Biochemist: How does an antibody grip a patch of strands and loops where greasy side chains lie among charged ones? Burying the first kind risks stranding the second. Our target is an ATP synthase F1 delta/epsilon subunit N-terminal domain-containing protein from the Patescibacteria group.

The target sequence: MELQLTIRSREGVLFTDTVQSLTAKNSSGTFDILPEHENFITLVDESVAVTTSAGQRITIPISNALLKVSRNQVSIYLGIRK

The starting antibody Fv: VH: QVQLQESGPGLVKPSETLSLTCTVSGGSVGENYYFWGWIRQPPGKGLEWIGSIYDGRSTYYNPSLKSRVTISVDTSKNQFSLKMNSMTAADTAVYYCAREFYWIIEDSSGNLQLSPNYWGQGTLVTVSS VL: QSALTQPPSVSGAPGQRVAISCTGSSANIGSGNFVHWYQQLPRTAPKLLIYGNNKRPSGVPDRFSGSQSGTSASLVITGLQPEDEADYFCQSFDFRKKASVFGTGTKVTVL

Predicted structure:
């Protein structure tokens, strides 16, 4: 019933937590990821907002990052070069 | 591979201005998802956050030091810098530059959570007459 | 004056457990701000050891753990190893000082 979030850079894992939900922005607009979301890859920008399993709301500023959803795992990769 | 390297004088006279530069390689100081900060450590003592800069322009300073500190970025050289006026013997310390990951806890009125995850090697600055 | 207080030193034999307290106030740890921990080996820069109260970055052994309760936090090292001899600092944001603040530091000695 929860998502596993990992935010990575080339240097390693910067943030990881178990979250109830995630909200992000891509070129098409704002979208939500809940548990059991289909597999999905997109570029995200501006920020990622999450509600942790403890109910704490966190906003993480990001820019030009790759977001991947697979089997309740959300991975965000920073430092993507274009 | 981001690497940070401090450069600047190791000796500063009382009342003068300290000027330090951090050269960044393997990344860009203009990226808008990291903060770039300065932290100092008096010999044999603890760490003190001086300030940080975000998106090449937004600055955040320790209020206890704010009146004499300026942090700036030169994107053409991929560097960020610290200037600290009116140095005294109490300012003798190892000065570190750092890349900081950050997030905001909304329930805490937007408190900024900085976590320096890459540090330079540090440079000792002695203030002595 | 430090916003976060740590014992000046703790010691243990190899294999033992040591705990380092980090005592704050309602303005920092007690307001729900995260606590981070840094390991500083002799003559080196600090290294992030624990972030977000209890999370380990990649490459940090699971014998390091963190916790937070009330206005205090704790770093625990189990199975103490000789290479753990270092200074350890906690960190949190203090909303009254409007600054990130570090603890006073704790030297861990391995006997």
């Amino acid at each position: 019933m929860e998502l596993q979030l990992t935010i990575r850079s080339r240097e390693g894992v910067l943030f990881t937590d178990t979250v109830q939900s995630l909200t992000a922005k891509n070129s098409s607009g704002t979208f939500d990821i809940l548990p059991e979301h289909e597999n999905f890859i997109t570029l995200v920008d501006e920020s990622v907002a999450v509600t942790t399993s403890a109910g704490q709301r966190i906003t993480i500023p990001i820019s030009n990052a790759l977001l991947k959803v697979s089997r309740n795992q959300v991975s965000i990769y920073l430092g993507i070069r274009k | 591979q981001v690497q940070l390297q401090e450069s600047g004088p190791g000796l500063v006279k009382p009342s003068e201005t300290l000027s330090l530069t951090c050269t960044v390689s393997g990344g860009s100081v203009g990226e808008n998802y990291y903060f770039w900060g300065w932290i100092r450590q008096p010999p044999g003592k603890g760490l003190e956050w001086i300030g940080s800069i975000y998106d090449g322009r937004s600055t955040y300073y320790n209020p206890s030091l704010k009146s004499r500190v300026t942090i700036s970025v030169d994107t053409s050289k991929n560097q960020f810098s610290l200037k600290m006026n009116s140095m005294t013997a109490a300012d003798t310390a190892v000065y570190y530059c750092a890349r900081e990951f950050y997030w905001i806890i909304e329930d805490s009125s937007g408190n900024l959570q900085l976590s320096p995850n890459y540090w330079g090697q540090g440079t000792l600055v002695t203030v002595s007459s | 004056q430090s916003a976060l207080t740590q014992p000046p030193s703790v010691s243990g034999a190899p294999g033992q457990r040591v705990a380092i307290s980090c005592t704050g106030s309602s303005a920092n740890i007690g307001s729900g701000n995260f606590v981070h921990w840094y390991q500083q080996l002799p003559r080196t820069a600090p290294k992030l050891l624990i972030y977000g109260n209890n999370k380990r970055p990649s490459g940090v052994p699971d014998r390091f753990s963190g916790s937070q309760s009330g206005t205090s936090a704790s770093l625990v090292i189990t199975g103490l190893q000789p290479e753990d001899e270092a200074d350890y600092f906690c960190q949190s944001f203090d909303f009254r000082k409007k600054a990130s603040v570090f603890g006073t530091g704790t030297k861990v000695t391995v006997l």

Structural biologist: Every structure and outcome here is a computed estimate, with nothing measured. Numbering is sequential along each chain. Antibody residues are marked heavy or light, and all others are the target's. The starting design, our current lead, has no reliable binding pose.

Biochemist: The first step is heavy Y34->I in CDR-H1, with no known contacts to go on.

Structural biologist: It underperforms in silico and is dropped. The pose stays uncertain, so contacts cannot say why.

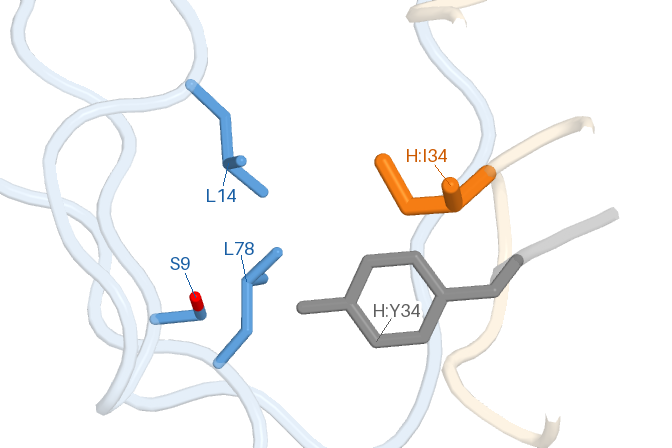
Heavy Y34->I near target S9, L14 and L78, with the old side chain gray, the new one orange and target residues blue. Only one of the repeated predictions is pictured each time, with dashes for its possible hydrogen bonds; the description keeps to bonds found in a majority of the models.

Biochemist: What about heavy Y33->H/E106->D, in CDR-H1 and CDR-H3, again without known contacts?

Structural biologist: The calculation favors the pair, which becomes the current lead. A pose emerges: heavy H33 rests against L78, while heavy D106 makes a backbone hydrogen bond and a salt bridge with R57. Neither change can take sole credit.

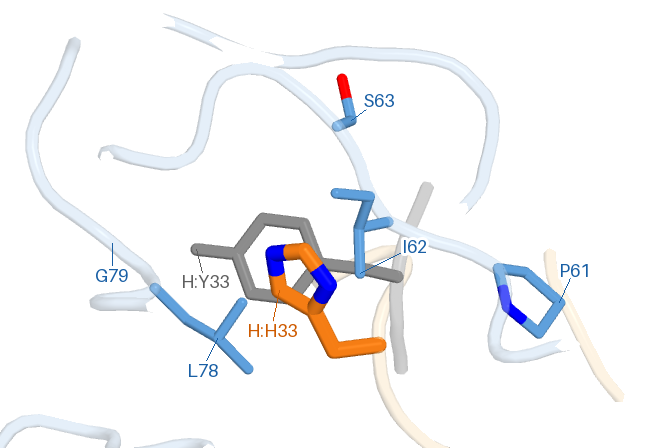
Heavy Y33->H near target P61, I62, S63 and L78.

Biochemist: Next is heavy H33->W/F101->L. The histidine touches L78, and the CDR-H3 phenylalanine lies against L14 and F15.

Structural biologist: That is strongly disfavored by the calculation, and the pose becomes unreliable. Tryptophan may be too bulky, or leucine too small for that hydrophobic patch.

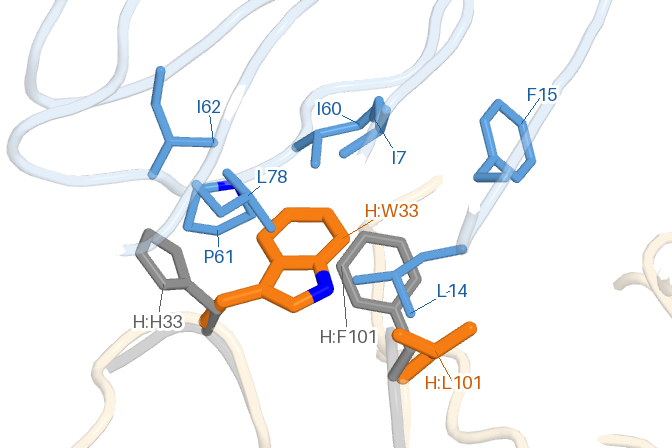
Heavy H33->W/F101->L near target L14, F15, I60 and L78.

Biochemist: And heavy H33->Y with light G32->K? The histidine touches L78, and the CDR-L1 glycine's backbone hydrogen-bonds to Q56.

Structural biologist: The prediction is about even, so the current lead stays. Heavy Y33 adds contact with S63 and a hydrogen bond to the G79 backbone. Light S31 takes over bonding to Q56, and the R57 salt bridge goes. Gains and losses may cancel.

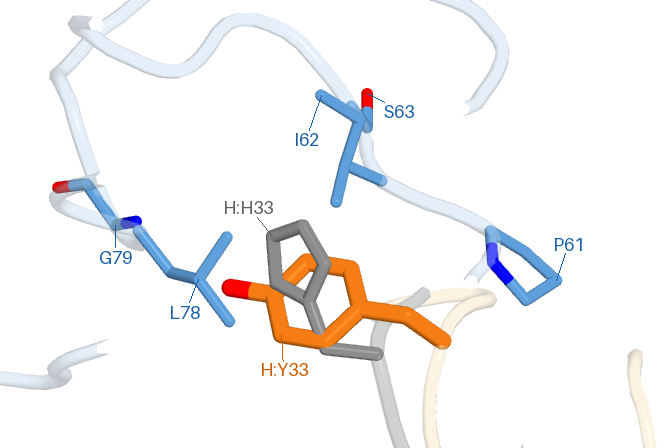
Heavy H33->Y near target S63, L78 and G79.

Biochemist: Heavy Y102 in CDR-H3 leans on P61. What does Y102->H do?

Structural biologist: It makes little computed difference and is not kept. Histidine still meets P61, suggesting that another flat ring can serve against proline.

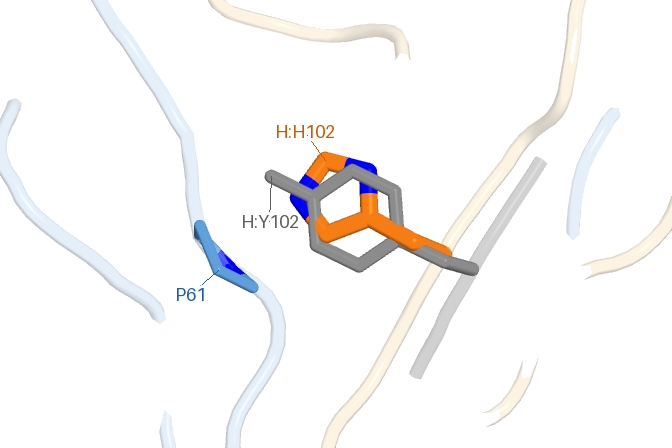
Heavy Y102->H beside target P61.

Biochemist: Heavy I104, in the same loop, touches P61 and pairs backbones with T59. How does I104->T fare?

Structural biologist: It is predicted to stabilize the complex and is carried forward. Threonine keeps the backbone bond but leaves P61. Heavy D106 gives up its salt bridge, contacting I58 and hydrogen-bonding to T59. Perhaps a smaller, still beta-branched residue lets the loop settle along the target strand.

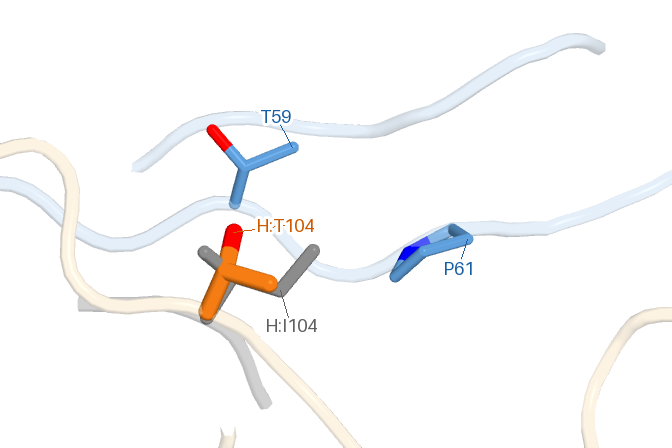
Heavy I104->T beside target T59 and P61.

Biochemist: Then heavy S108->P/S115->M, at two CDR-H3 serines with no consistent hold on the target?

Structural biologist: This outperforms the current lead in silico and replaces it. Methionine only grazes L14, and proline makes no lasting contact. Proline might stiffen the loop, but the contacts explain little.

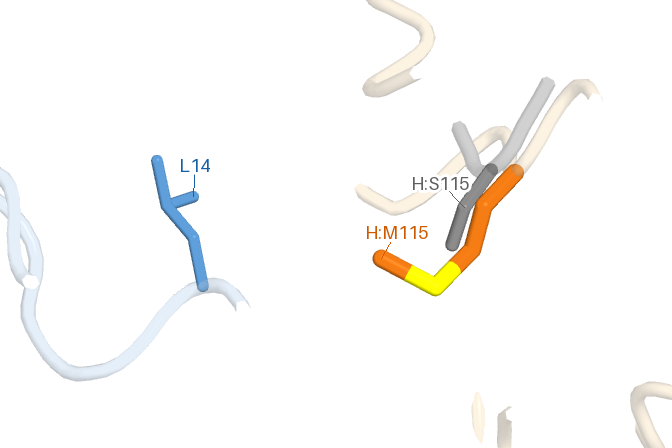
Heavy S115->M near target L14.

Biochemist: Consider heavy Y34->L with light Y51->R. The first tyrosine touches L14. The second, a framework residue, meets F15 and hydrogen-bonds to the T16 backbone.

Structural biologist: Together they are predicted to destabilize the complex severely, leaving no trustworthy pose. Removing two rings and bringing charge to a hydrophobic patch could each contribute.

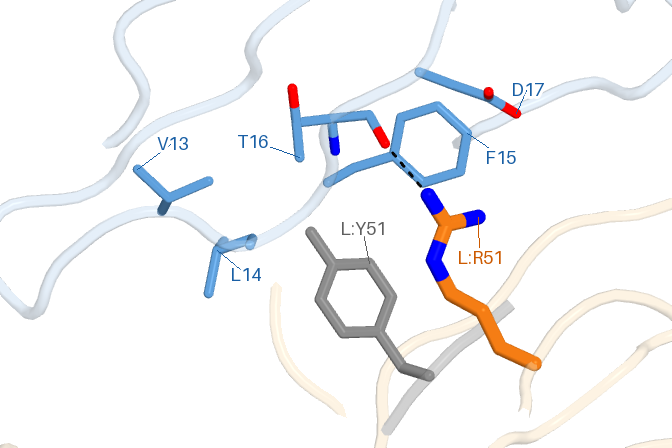
Light Y51->R near target L14, F15, T16 and D17.

Biochemist: How about heavy G27->D/D106->N? The CDR-H1 glycine has no regular partner, and the aspartate lies against R57, bonded backbone to backbone.

Structural biologist: The result is computed to be unfavorable, so both are dropped. Heavy N106 keeps those contacts and hydrogen-bonds to T59. Heavy D27 forms a salt bridge with R10 but sits near E11. That repulsion, or the lost charge near R57, may outweigh the gains.

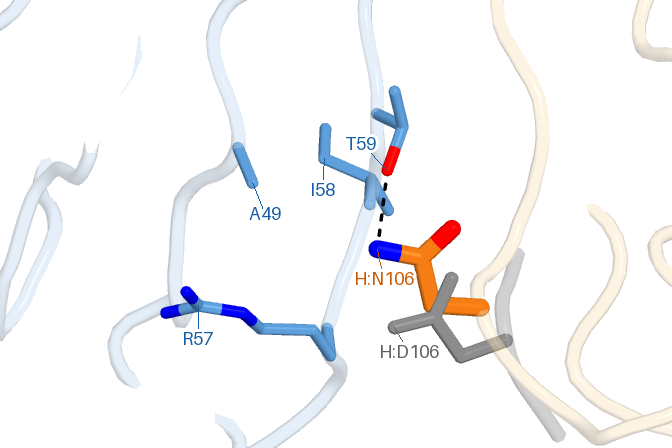
Heavy D106->N beside target R57, I58 and T59.

Biochemist: Now heavy F101->L/Y102->N, where phenylalanine covers L14, F15 and I60, and tyrosine touches P61.

Structural biologist: It underperforms badly in silico, with no dependable pose. Both designs containing heavy L101 lose the pose, which implicates that change, though it never appears alone.

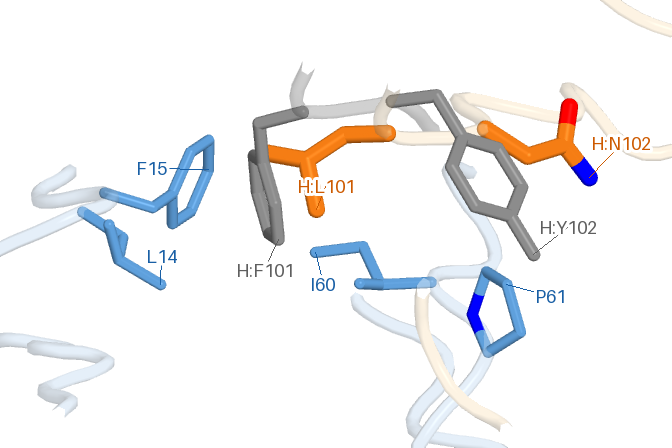
Heavy F101->L/Y102->N near target L14, F15, I60 and P61.

Biochemist: What of heavy H33->Y/G56->S? Histidine now touches I62, S63 and L78 and bonds to the S63 backbone, while the CDR-H2 glycine has no stable contact.

Structural biologist: This pair is computed to be favorable and gives us a new current lead. The restored tyrosine keeps those contacts and adds a hydrogen bond to the G79 backbone, plausibly through its longer reach. Serine stays off the target, but an indirect contribution remains possible.

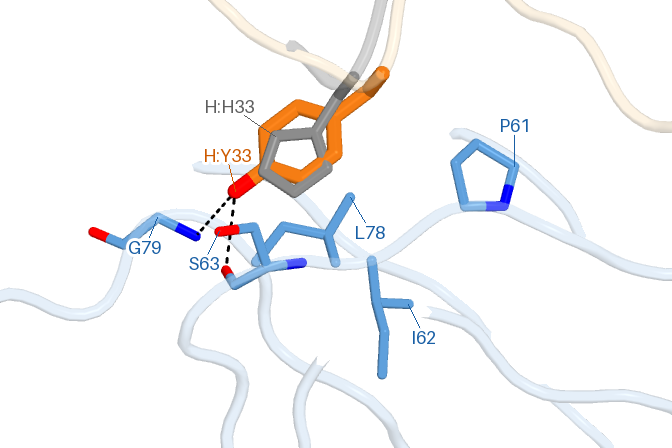
Heavy H33->Y near target I62, S63, L78 and G79.

Biochemist: Heavy P116 in CDR-H3 doesn't engage the target. Does P116->F matter?

Structural biologist: The calculation is essentially indifferent, and proline stays. Phenylalanine finds no partner either, which probably explains it.

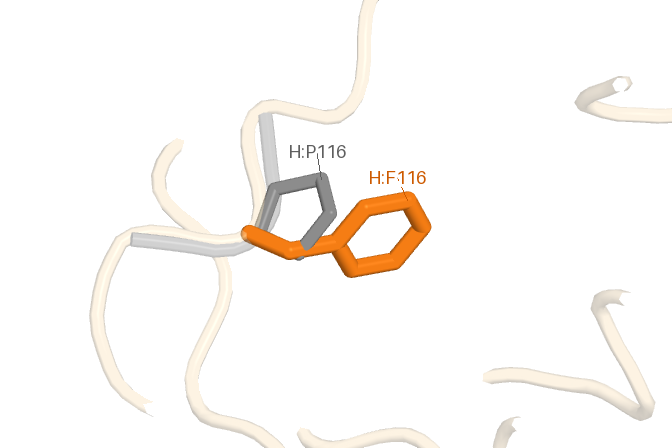
Heavy P116->F, with no target residue close enough to draw.

Biochemist: Take heavy N111->D with light F34->Y. The CDR-H3 asparagine has no firm contact, and the CDR-L1 phenylalanine rests on Q56 and I58.

Structural biologist: The calculation disfavors them. Aspartate remains unengaged, while tyrosine hydrogen-bonds to Q56 but loses the ring's packing. That may be a poor trade.

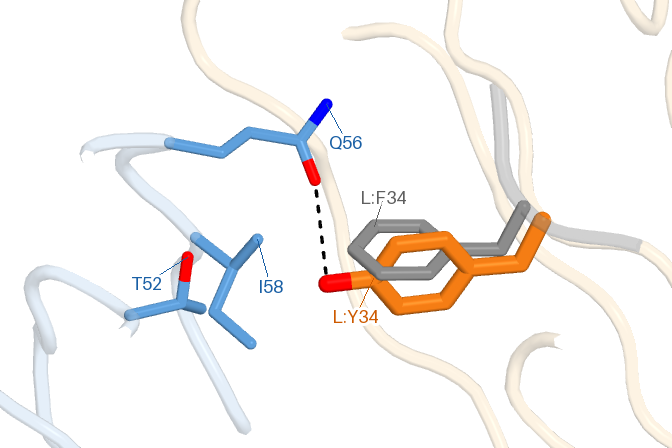
Light F34->Y near target T52, Q56 and I58.

Biochemist: And light F34->Y with heavy Y102->H, changing the rings at Q56 and I58 and at P61?

Structural biologist: This also underperforms in silico. Histidine keeps P61, and tyrosine makes the same trade. Since heavy Y102->H alone is neutral in an earlier background, the added hydroxyl is the likelier cause.

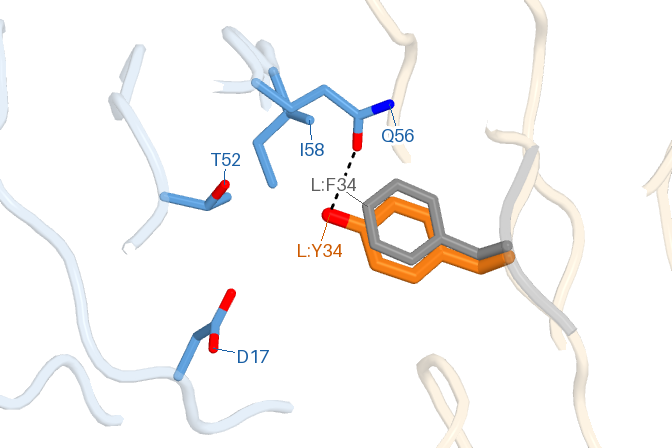
Light F34->Y near target D17, T52, Q56 and I58.

Biochemist: What happens with heavy Y33->M/Y102->W? Heavy Y33 contacts I62, S63 and L78 and bonds to the S63 and G79 backbones. Heavy Y102 touches P61.

Structural biologist: They come out roughly level in silico, and the current lead stands. Methionine lies against P61, I62 and L78 without those bonds, and tryptophan retains P61. Hydrophobic contact may compensate.

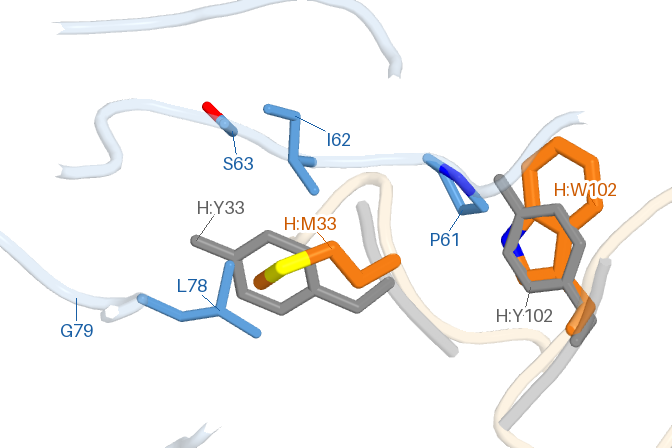
Heavy Y33->M/Y102->W near target P61, I62 and L78.

Biochemist: Suppose heavy Y33->H comes with light F34->D, altering that same tyrosine and the ring on Q56 and I58.

Structural biologist: That is predicted to destabilize the complex. Histidine still touches I62, S63 and L78, but bonds to the P61 backbone instead of S63 and G79. Aspartate disengages, probably a poor match for greasy I58, though either change could be costly.

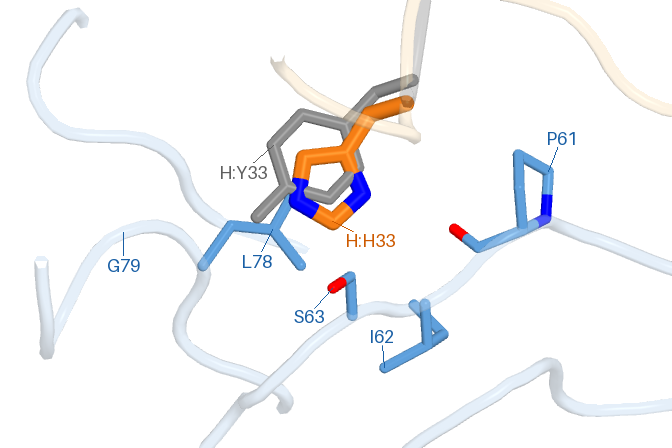
Heavy Y33->H near target P61, I62, S63 and L78.

Biochemist: At the base of CDR-H3, heavy R99 forms a salt bridge with E11, which heavy Y118 just brushes. What about R99->S/Y118->L?

Structural biologist: It is computed to be highly unfavorable. Leucine contacts E11 and heavy Y34 hydrogen-bonds to it, but the salt bridge is gone. Heavy Y34 also leaves L14, and heavy F101 leaves F15 and I60. The charge pair may help position those rings.

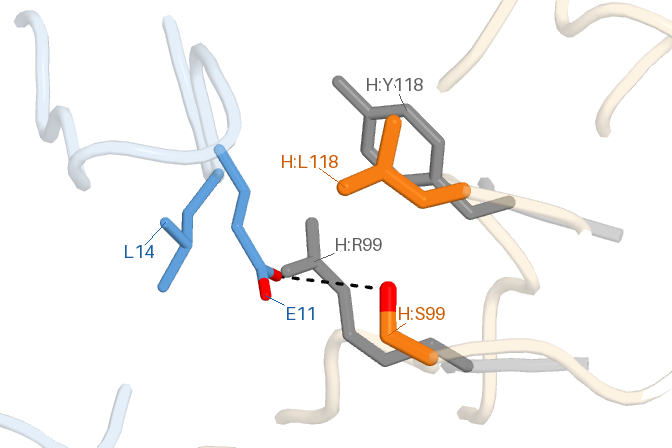
Heavy R99->S/Y118->L near target E11 and L14.

Biochemist: And heavy G26->A/Y102->I? The CDR-H1 glycine skims E11, and the tyrosine sits against P61.

Structural biologist: The calculation disfavors this heavily. Both contacts persist, although packing at S63, Q56 and I58 thins elsewhere. Isoleucine may be a poor substitute for a ring, or alanine may strain the backbone; the contacts don't settle it.

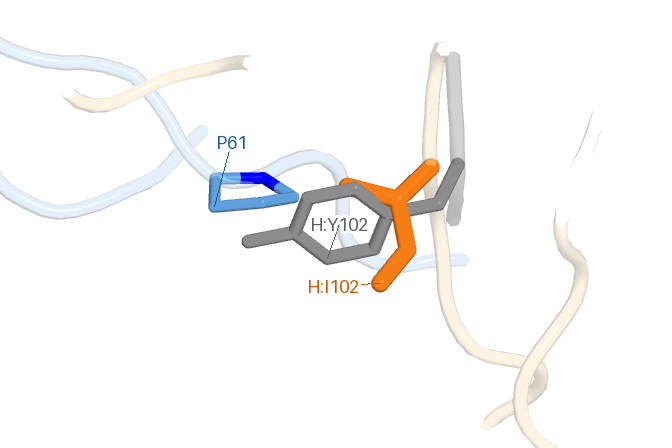
Heavy Y102->I beside target P61.

Biochemist: Which design comes out best overall?

Structural biologist: The one from the heavy H33->Y/G56->S step. It far outperforms the start in silico and has a confidently predicted interface. Its net changes are heavy G56->S/I104->T/E106->D/S108->P/S115->M.

Its sequence: VH: QVQLQESGPGLVKPSETLSLTCTVSGGSVGENYYFWGWIRQPPGKGLEWIGSIYDSRSTYYNPSLKSRVTISVDTSKNQFSLKMNSMTAADTAVYYCAREFYWTIDDPSGNLQLMPNYWGQGTLVTVSS VL: QSALTQPPSVSGAPGQRVAISCTGSSANIGSGNFVHWYQQLPRTAPKLLIYGNNKRPSGVPDRFSGSQSGTSASLVITGLQPEDEADYFCQSFDFRKKASVFGTGTKVTVL

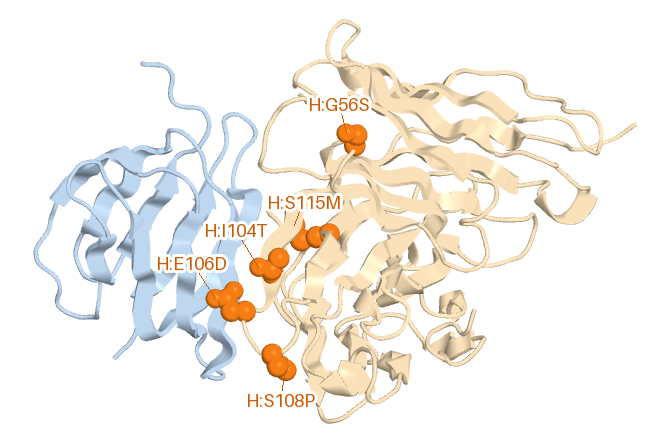
The whole final complex, with the target pale blue, the binder pale orange and side chains that differ from the start as orange spheres.

Biochemist: So what does this target want from a binder?

Structural biologist: The predictions favor aromatic cover for its hydrophobic residues: heavy Y34, F101 and W103 over L14, F15, I58 and I60, light Y51 at F15, and light F34 at I58. P61 suits a ring at heavy 102, whether tyrosine, histidine or tryptophan. Heavy Y33 fits the region around L78, though methionine appears tolerable.

They also favor backbone pairing with T59 and R57 through heavy T104 and D106, and positive partners for the acids: heavy R99 for E11 and, untested by any change, light K55 for D17.

Mostly from paired changes, they argue against shrinking heavy F101, non-aromatic residues at heavy 34 or 102, added polarity at light 34, charge at light 51, and losing the arginine or adding an acid near E11.